# Shaping a minibinder for a TetR-type protein

The target is an HTH TetR-type domain-containing protein from Actinomycetota. Its binding site is mostly helical, a hydrophobic surface bordered by charged residues and loops.

Target sequence: MSKPLRADAQRNREALIAAAREIFAAEGTQVPFEDVARRAGVGAGTLYRHFPSREALVAAVFHAEVSALRDRVTHLAATLPADRALSTFLHEMVDHMYAQRGLGRTFLAVAEHDSDAFTDDGAALERAVAALLRQGAEAGVLRADVSAGTVMLALHGISTASVRSERREESDGVVRLIVDGLRSV

The binder has 64 residues and meets the site with two helices.

Starting sequence: MLSEEEIKDRLAPAYWILFFIAKAEIERENPHLSKKERKKKRKKLFRKLIKSYKASVKAYIKSQ

Here is the predicted structure of the unmutated complex.
């Protein structure tokens, strides 16, 4: 009982985070907190033991999301030439922005009431992009004189432009221009 | 017309991207800050970005 419960506790925590991510992405913050437990297949008591508040669960989802994006950049960098890795990642980020409506709103709703909730996660994604760009420059595949901040600012521009209309084809076009401009040669 | 919720959904990723950029810039520009000063800059930065986000949501609602 006690040994299986400790192993089950880790699986339960991960299941809660995964269920919450899907709920917040689709439905935002209006979903009852206990509904996350139901969808994860665990009891409400287990939910409260892992996450004493909705804010704690939202912060855990945010950390998992940033970690997954960092892991994705690292995986692409390990399996593809850096220009292909960058292209794939940027197209996936654009897909993510269109597909994951609600996650960003959910995170910012929590941040409006607790400005410290997310401050420690802030630079991790840009650092992962910087590592990919450095790898490409060292391999002679990408130019060495463009910063990760410039790439992230381009993503910001795409995200901002899509507020009024779905500009998917044009967003994909901007990604192609950025990647073409970053290639050596 | 987009709902307020949909405007927030579309705009929030842009503000998270700005946060990542600005946080990295604080680290690059201030490599030897104390823990206390670093925390103070992060809090001020995040408050400023949230204020800007809320203002942008209002502006988009009005411009519809």
């Amino acid at each position: 009982m006690s040994k299986p419960l400790r192993a089950d506790a880790q699986r339960n925590r991960e299941a809660l985070i995964a269920a919450a991510r899907e709920i917040f992405a689709a439905e935002g913050t209006q979903v009852p907190f206990e509904d996350v437990a139901r969808r994860a297949g665990v009891g409400a008591g287990t939910l409260y033991r892992h996450f004493p508040s909705r804010e704690a669960l939202v912060a855990a989802v945010f950390h998992a999301e940033v970690s997954a994006l960092r892991d994705r950049v690292t995986h692409l960098a390990a399996t593809l030439p850096a220009d292909r890795a960058l292209s794939t990642f940027l197209h996936e980020m654009v897909d993510h922005m269109y597909a994951q409506r609600g996650l960003g709103r959910t995170f910012l709703a929590v941040a409006e009431h607790d400005s410290d909730a997310f401050t420690d996660d802030g630079a991790a994604l840009e650092r992962a992009v910087a590592a990919l760009l450095r790898q490409g420059a060292e391999a002679g595949v990408l130019r060495a004189d463009v910063s990760a901040g410039t790439v992230m600012l381009a993503l910001h521009g795409i995200s901002t432009a899509s507020v009024r209309s779905e500009r998917r084809e044009e967003s994909d076009g901007v990604v192609r221009l950025i990647v073409d401009g970053l290639r050596s040669v | 017309m987009l709902s307020e919720e949909e405007i927030k959904d579309r705009l929030a990723p842009a503000y998270w991207i700005l946060f990542f950029i600005a946080k990295a810039e604080i680290e690059r520009e201030n490599p030897h800050l104390s823990k206390k000063e670093r925390k103070k800059k992060r809090k001020k930065l995040f408050r400023k970005l949230i204020k800007s986000y809320k203002a942008s949501v209002k502006a988009y609602i009005k411009s519809q």

All structures and outcomes here are model predictions, so experiments could tell a different story. Each round mutates the current lead, the best binder so far.

## Round 1: Glu5→Arg, Asp9→Gly, Tyr53→Leu

What happens when helix 1 loses two acids and helix 2 an aromatic ring?

Result: The variant is far inferior by the score and cannot be placed reliably. In the starting design, both acids touch target Arg105, Asp9 through a salt bridge, and Tyr53 rests on target Leu108. Removing negative charge beside an arginine is one plausible cost.

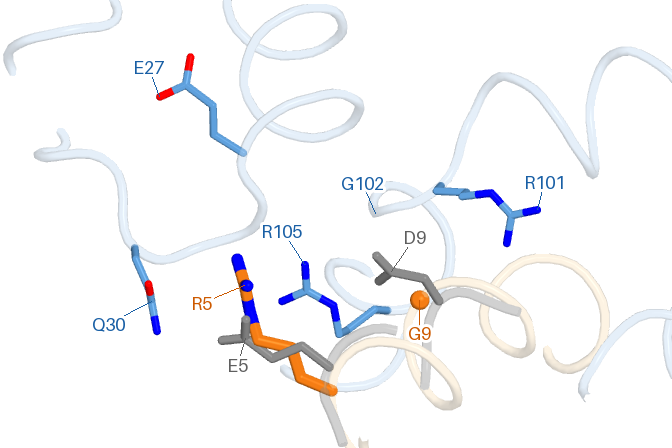
Asp9→Gly and Glu5→Arg on the earlier pose near target Arg101 and Arg105, with old side chains gray, new ones orange and target residues blue. In every panel, a dashed line is a polar contact in that particular model; the text goes by what most predictions agree on, which may be fewer bonds.

## Round 2: Phe19→Asp, Arg42→Leu, Tyr53→Pro

How does an acid in helix 1 combine with leucine and proline in helix 2?

Result: The trio comes out far behind in the prediction, with no dependable pose. Leucine cannot keep Arg42's salt bridge to target Asp120, and proline may distort the helix where Tyr53 meets target Leu108.

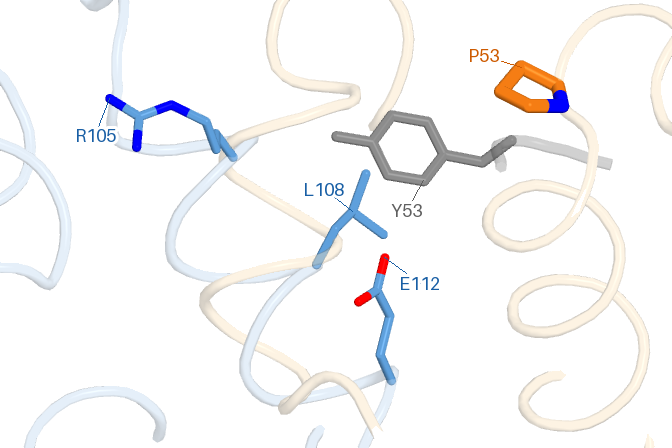
Tyr53→Pro on the earlier pose, near target Leu108 and Glu112.

## Round 3: Arg10→Glu, Tyr15→Trp, Tyr53→Asp

What do two new acids and a larger ring do?

Result: By the score, this design is far inferior, and its placement is uncertain. Arg10 sits near target Arg101, so reversing its charge could ease repulsion, but it also hydrogen-bonds to the backbone of target Val163. Losing that bond, or putting an acid beside target Leu108, may outweigh any relief.

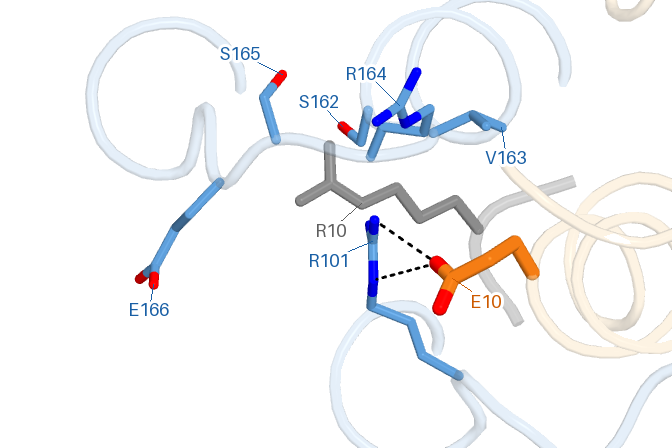
Arg10→Glu near target Arg101 and Val163.

## Round 4: Ala12→Gly

Does one methyl group matter?

Result: Glycine comes out far behind in the prediction, leaving no trustworthy pose. Ala12 nestles against target Gly104 and Leu108. Removing its methyl probably costs both a close fit and helix stability, since glycine makes the backbone more flexible.

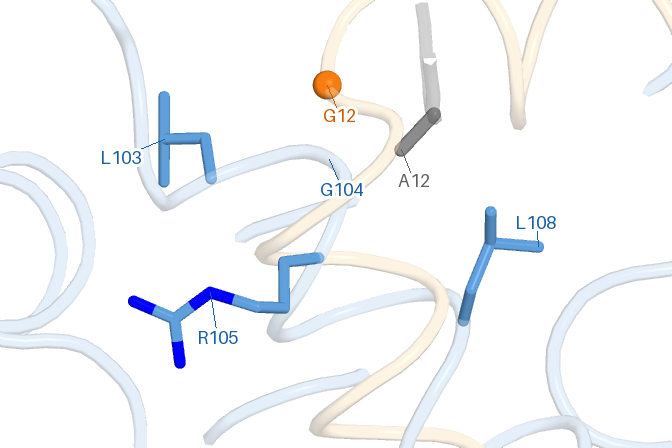
Ala12→Gly on the earlier pose, near target Gly104 and Leu108.

## Round 5: Lys23→Asn

How does a short, neutral amide compare with lysine?

Result: Asparagine is superior by the score and joins the current lead. Lys23 only grazes target Thr119, Gly122 and Ala123, whereas Asn23 settles against target Gly122. A shorter side chain may suit the close approach that glycine allows. Binder Arg42 also gains a hydrogen bond to the backbone of target Thr119, though some packing is lost elsewhere.

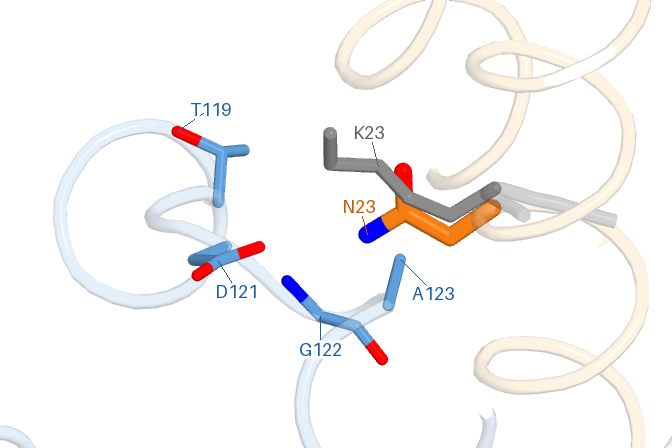
Lys23→Asn near target Thr119, Gly122 and Ala123.

## Round 6: Ala14→Ser

What does a hydroxyl do here?

Result: The score is about level, so alanine stays. Both residues touch target Ser159 and hydrogen-bond through their backbone to target His156. Serine loses the backbone bond to target Ser159, and its hydroxyl finds no partner on the target.

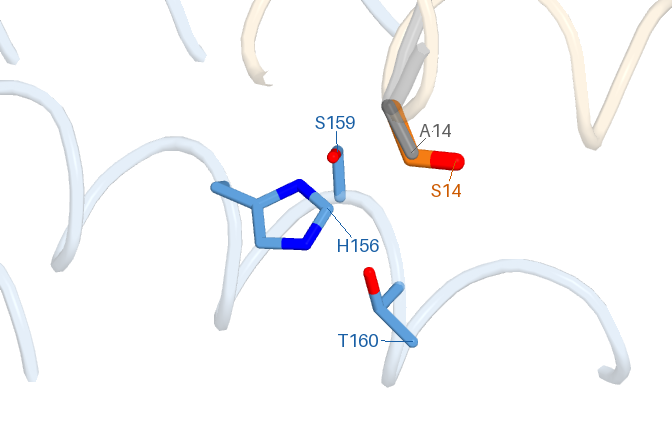
Ala14→Ser near target His156, Ser159 and Thr160.

## Round 7: Glu5→Asp, Lys8→Glu, Tyr60→Val

What follows from shortening an acid, reversing a charge and removing a ring?

Result: The variant comes out behind in the prediction. Binder positions 5 and 8 lose their packing against target Arg105. Val60 still touches target Val163 but, unlike tyrosine, misses target Arg164. Thinner contact in both places may explain the decline.

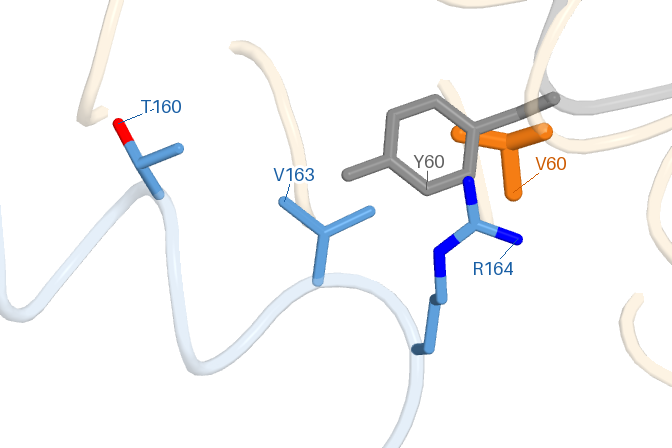
Tyr60→Val near target Val163 and Arg164.

## Round 8: Glu5→Asp

How does the shorter acid fare alone?

Result: It roughly ties in the prediction and is not kept. Aspartate preserves glutamate's packing and salt bridge with target Arg105. The previous setback therefore probably involves Lys8→Glu, Tyr60→Val or the combination.

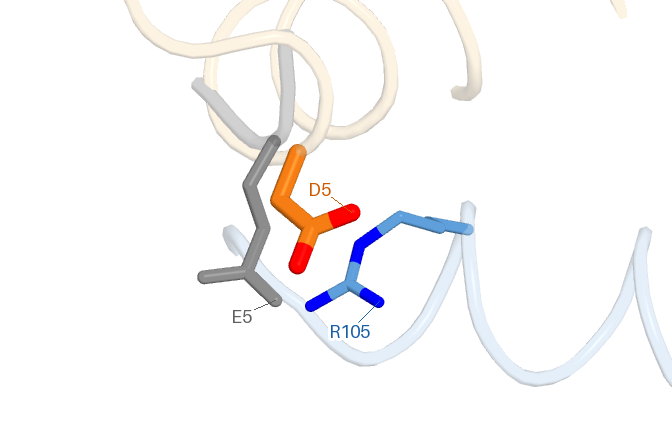
Glu5→Asp beside target Arg105.

## Round 9: Pro13→Phe

What if an aromatic ring replaces the proline in helix 1?

Result: The score hardly moves, and proline remains. Pro13 touches target Met97, while phenylalanine also reaches target His96, Leu103 and Ser159. Meanwhile binder Glu5 and Lys8 lose their packing with target Arg105, which may cancel the gain.

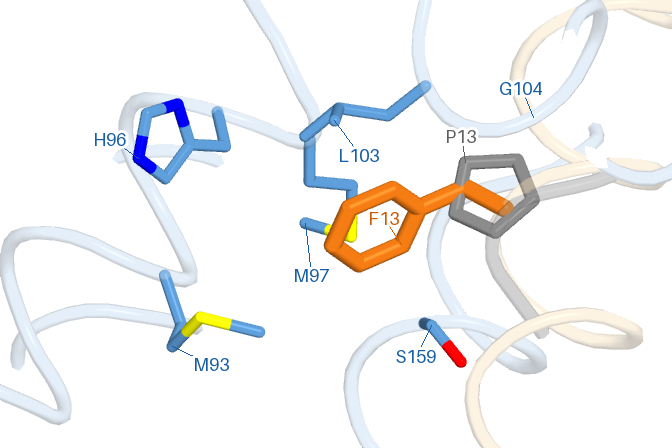
Pro13→Phe among target His96, Met97, Leu103 and Ser159.

## Round 10: Glu5→Ile, Ala14→Ser, Phe46→Ser

How do an isoleucine and two serines fare together?

Result: They come out ahead in the prediction, and all three enter the current lead. Ile5 lies against target Arg105 without the salt bridge. Ser14 now hydrogen-bonds to target Thr160, replacing alanine's backbone bonds. Ser46 gives up phenylalanine's contacts with target Ala111 and Thr119 but bonds to the backbone of target Ser115.

The new hydrogen bonds may help. Since Ala14→Ser alone makes little difference, the gain seems to need at least one of the other mutations.

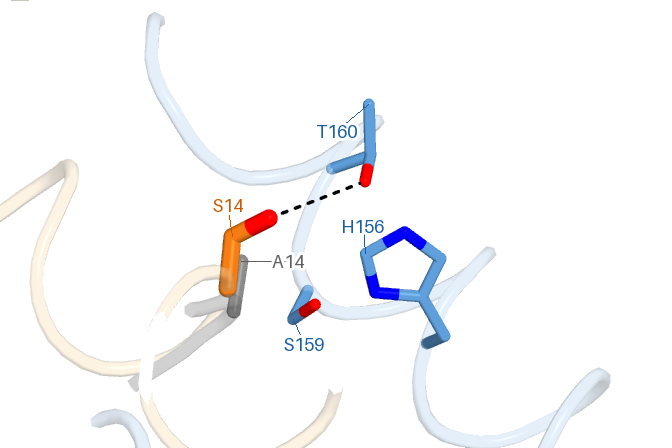
Ala14→Ser beside target Ser159 and Thr160.

## Round 11: Ile17→Leu

Does the side chain's branch point matter?

Result: The isomers are about even by the score, so isoleucine stays. Leucine keeps contact with target Leu155 and His156 but loses target Met97, suggesting some latitude in shape here.

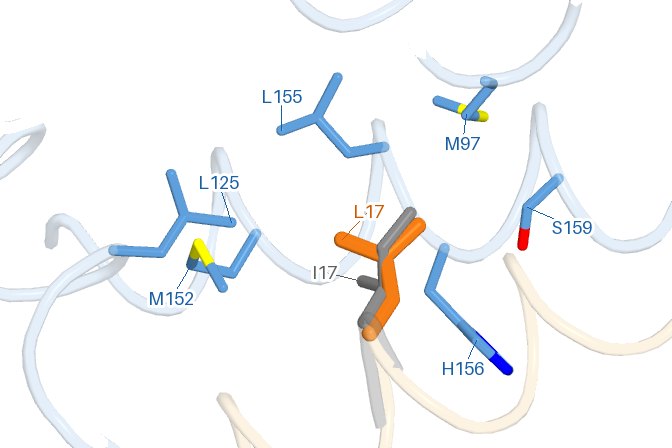
Ile17→Leu near target Met97, Leu155 and His156.

## Round 12: Ile5→Asp, Ala12→Gly, Trp16→Phe

What happens when an acid returns and two nonpolar residues shrink?

Result: This combination is inferior by the score. Asp5 restores the salt bridge to target Arg105, but Gly12 only brushes target Gly104. Phe16 keeps target Phe62 and Phe107 and adds Gln100, while losing tryptophan's contacts with target Leu108 and Phe118 and its hydrogen bond to the Gly104 backbone. Given round 4, glycine is a likely contributor.

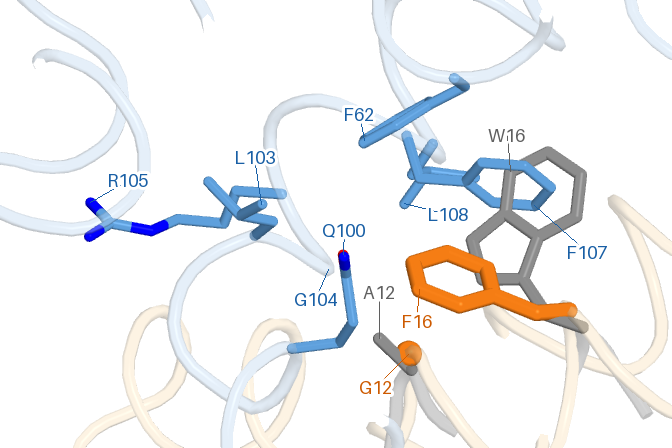
Trp16→Phe and Ala12→Gly near target Phe62, Gly104 and Phe107.

## Round 13: Trp16→Phe, Phe19→Gly, Ser46→Ile

How does less aromatic bulk in helix 1 pair with a more hydrophobic helix 2?

Result: In the prediction, the design comes out far behind. Phe16 retains only target Phe62 and Phe107, and Gly19 loses phenylalanine's hold on target Phe118, Thr119 and Gly122. Ile46 reaches target Ala111 but forfeits the hydrogen bond to Ser115. All three give up interactions with the same target loop, a possible cause.

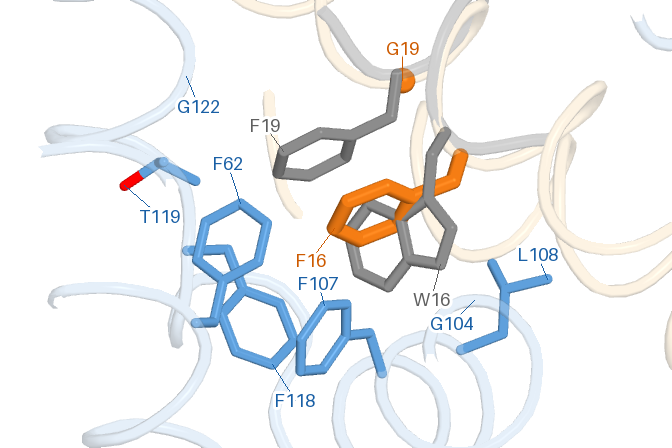
Trp16→Phe and Phe19→Gly near target Phe107, Phe118 and Thr119.

## Round 14: Pro13→Leu, Glu27→Asp, Ser46→Asn

What comes of a leucine plus two modest polar swaps?

Result: The variant is inferior by the score. Leu13 touches target Met97, as proline does. Asp27 loses glutamate's salt bridge to target Arg127, probably for lack of reach, and Asn46 touches target Ser115 without serine's hydrogen bond. Either polar loss could contribute.

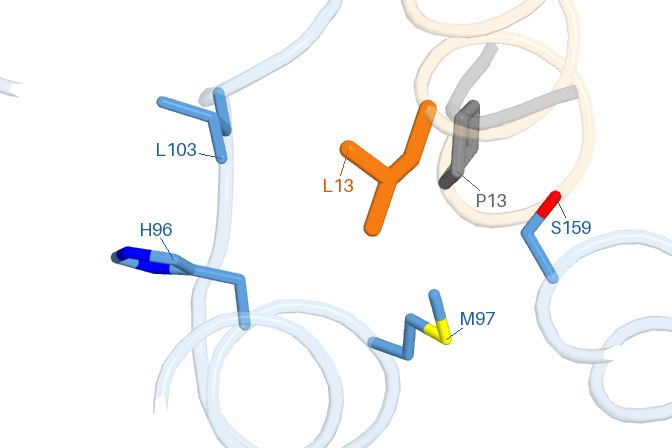
Pro13→Leu near target Met97 and Leu103.

## Round 15: Arg10→Trp, Ile50→Tyr, Tyr60→Gln

What if two positions gain rings and a third loses one?

Result: The design comes out far behind in the prediction, without a credible pose. In the current lead, Arg10 and Tyr60 both engage target Val163 and Arg164, while Ile50 fits against target Ala111 and Glu112. Lost loop contacts or crowding could be responsible.

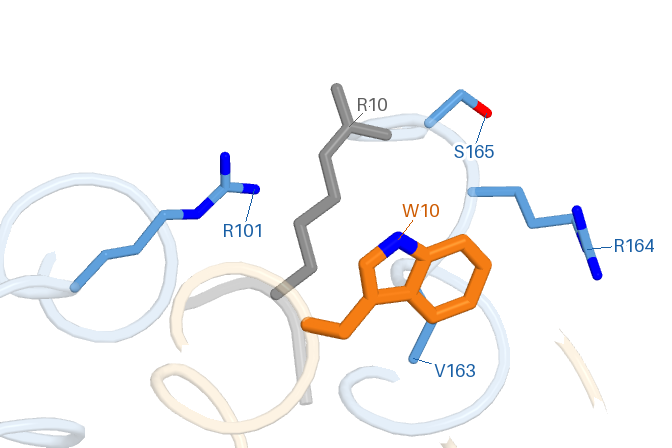
Arg10→Trp on the earlier pose, near target Val163 and Arg164.

## Round 16: Arg10→Gln, Tyr15→Val, Ile17→Phe

How does helix 1 respond to losing a charge and relocating a ring?

Result: It proves far inferior by the score. Gln10 touches target Val163 but lacks arginine's hydrogen bonds to that loop's backbone, and binder Leu11 and Tyr60 lose their packing on that valine. Val15 keeps target Leu108, and Phe17 adds target Met93, Met152 and Ser159. The loop losses may outweigh the added contacts, or the ring may crowd its neighbors.

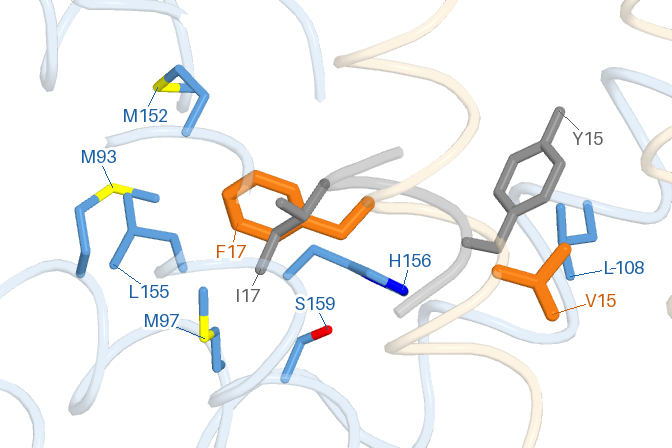
Ile17→Phe and Tyr15→Val near target Met97, Leu108 and His156.

## Round 17: Arg10→Pro, Arg47→Met, Tyr60→Phe

What follows when two arginines and a hydroxyl go?

Result: The variant comes out far behind in the prediction, and its position on the target is unresolved. Proline cannot supply Arg10's hydrogen bonds to target Val163 and Arg164, and may bend helix 1. The other mutations look milder, since Arg47 only skims target Ser115 and Phe60 keeps a ring, but their effects are not isolated.

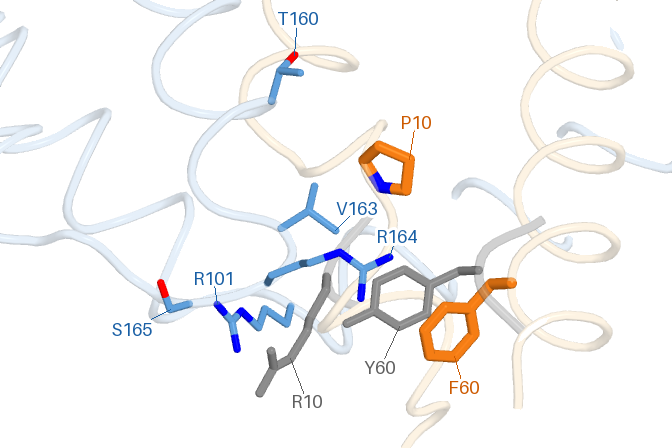
Arg10→Pro and Tyr60→Phe on the earlier pose, near target Val163 and Arg164.

## Round 18: Arg10→Lys, Trp16→Phe, Phe20→Leu

How do three smaller residues of similar chemistry fare?

Result: They finish about level in the prediction and are not kept. Lys10 touches target Val163 without arginine's hydrogen bonds, and the binder shifts. Phe16 now reaches target Val66, Leu69 and Leu103, while Leu20 trades target Phe62, Gly122 and Leu125 for Val66 and Met152. The new seating may offset the losses.

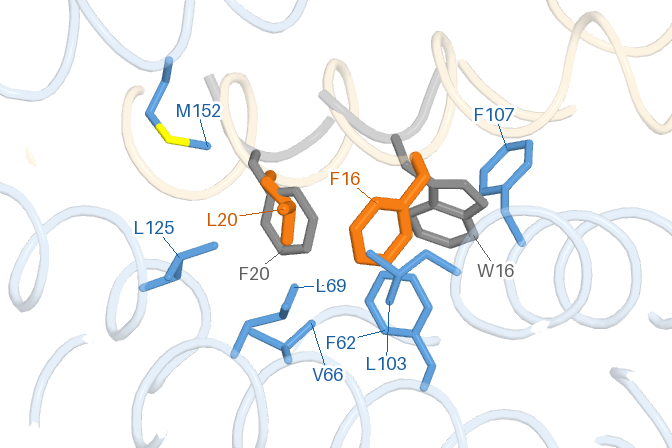
Trp16→Phe and Phe20→Leu near target Phe62, Val66 and Met152.

## The final design

The best design comes from round 10 and carries Glu5→Ile, Ala14→Ser, Lys23→Asn and Phe46→Ser. It is far superior to the start by the score, and its interface is predicted with confidence.

Final sequence: MLSEIEIKDRLAPSYWILFFIANAEIERENPHLSKKERKKKRKKLSRKLIKSYKASVKAYIKSQ

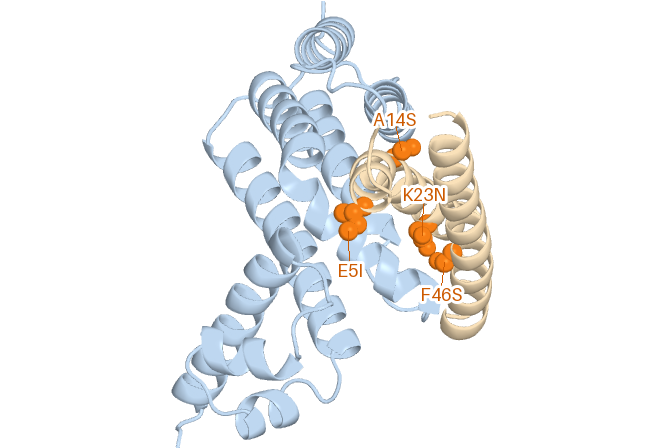
The whole complex, with the target pale blue, the binder pale orange and the mutated side chains as orange spheres.

## What this target wants from a binder

The predictions favor a hydrophobic face on helix 1. Small Ala12 fits against target Gly104, Trp16, Phe19 and Phe20 cover the patch around target Phe62, Phe107 and Phe118, and isoleucine or leucine at position 17 meets target Leu155 and His156. Phenylalanine at position 16 holds level only in a shifted pose with other mutations.

Around that face, they favor compact polar residues: Asn23 against target Gly122 and, as a set with Ile5, Ser14 and Ser46 bonding to target Thr160 and Ser115. The best design also pairs Asp9 and Glu27 with target Arg105 and Arg127, rests Tyr53 on target Leu108, and holds the target's Val163 loop with Arg10 and Tyr60. Position 10 appears to prefer a long, positive side chain, though the evidence for these five positions comes from combined mutations.

The predictions most clearly disfavor glycine at position 12. Combinations that add helical prolines or strip loop contacts also fall behind, and extra contacts from a larger side chain are no guarantee of stronger predicted binding.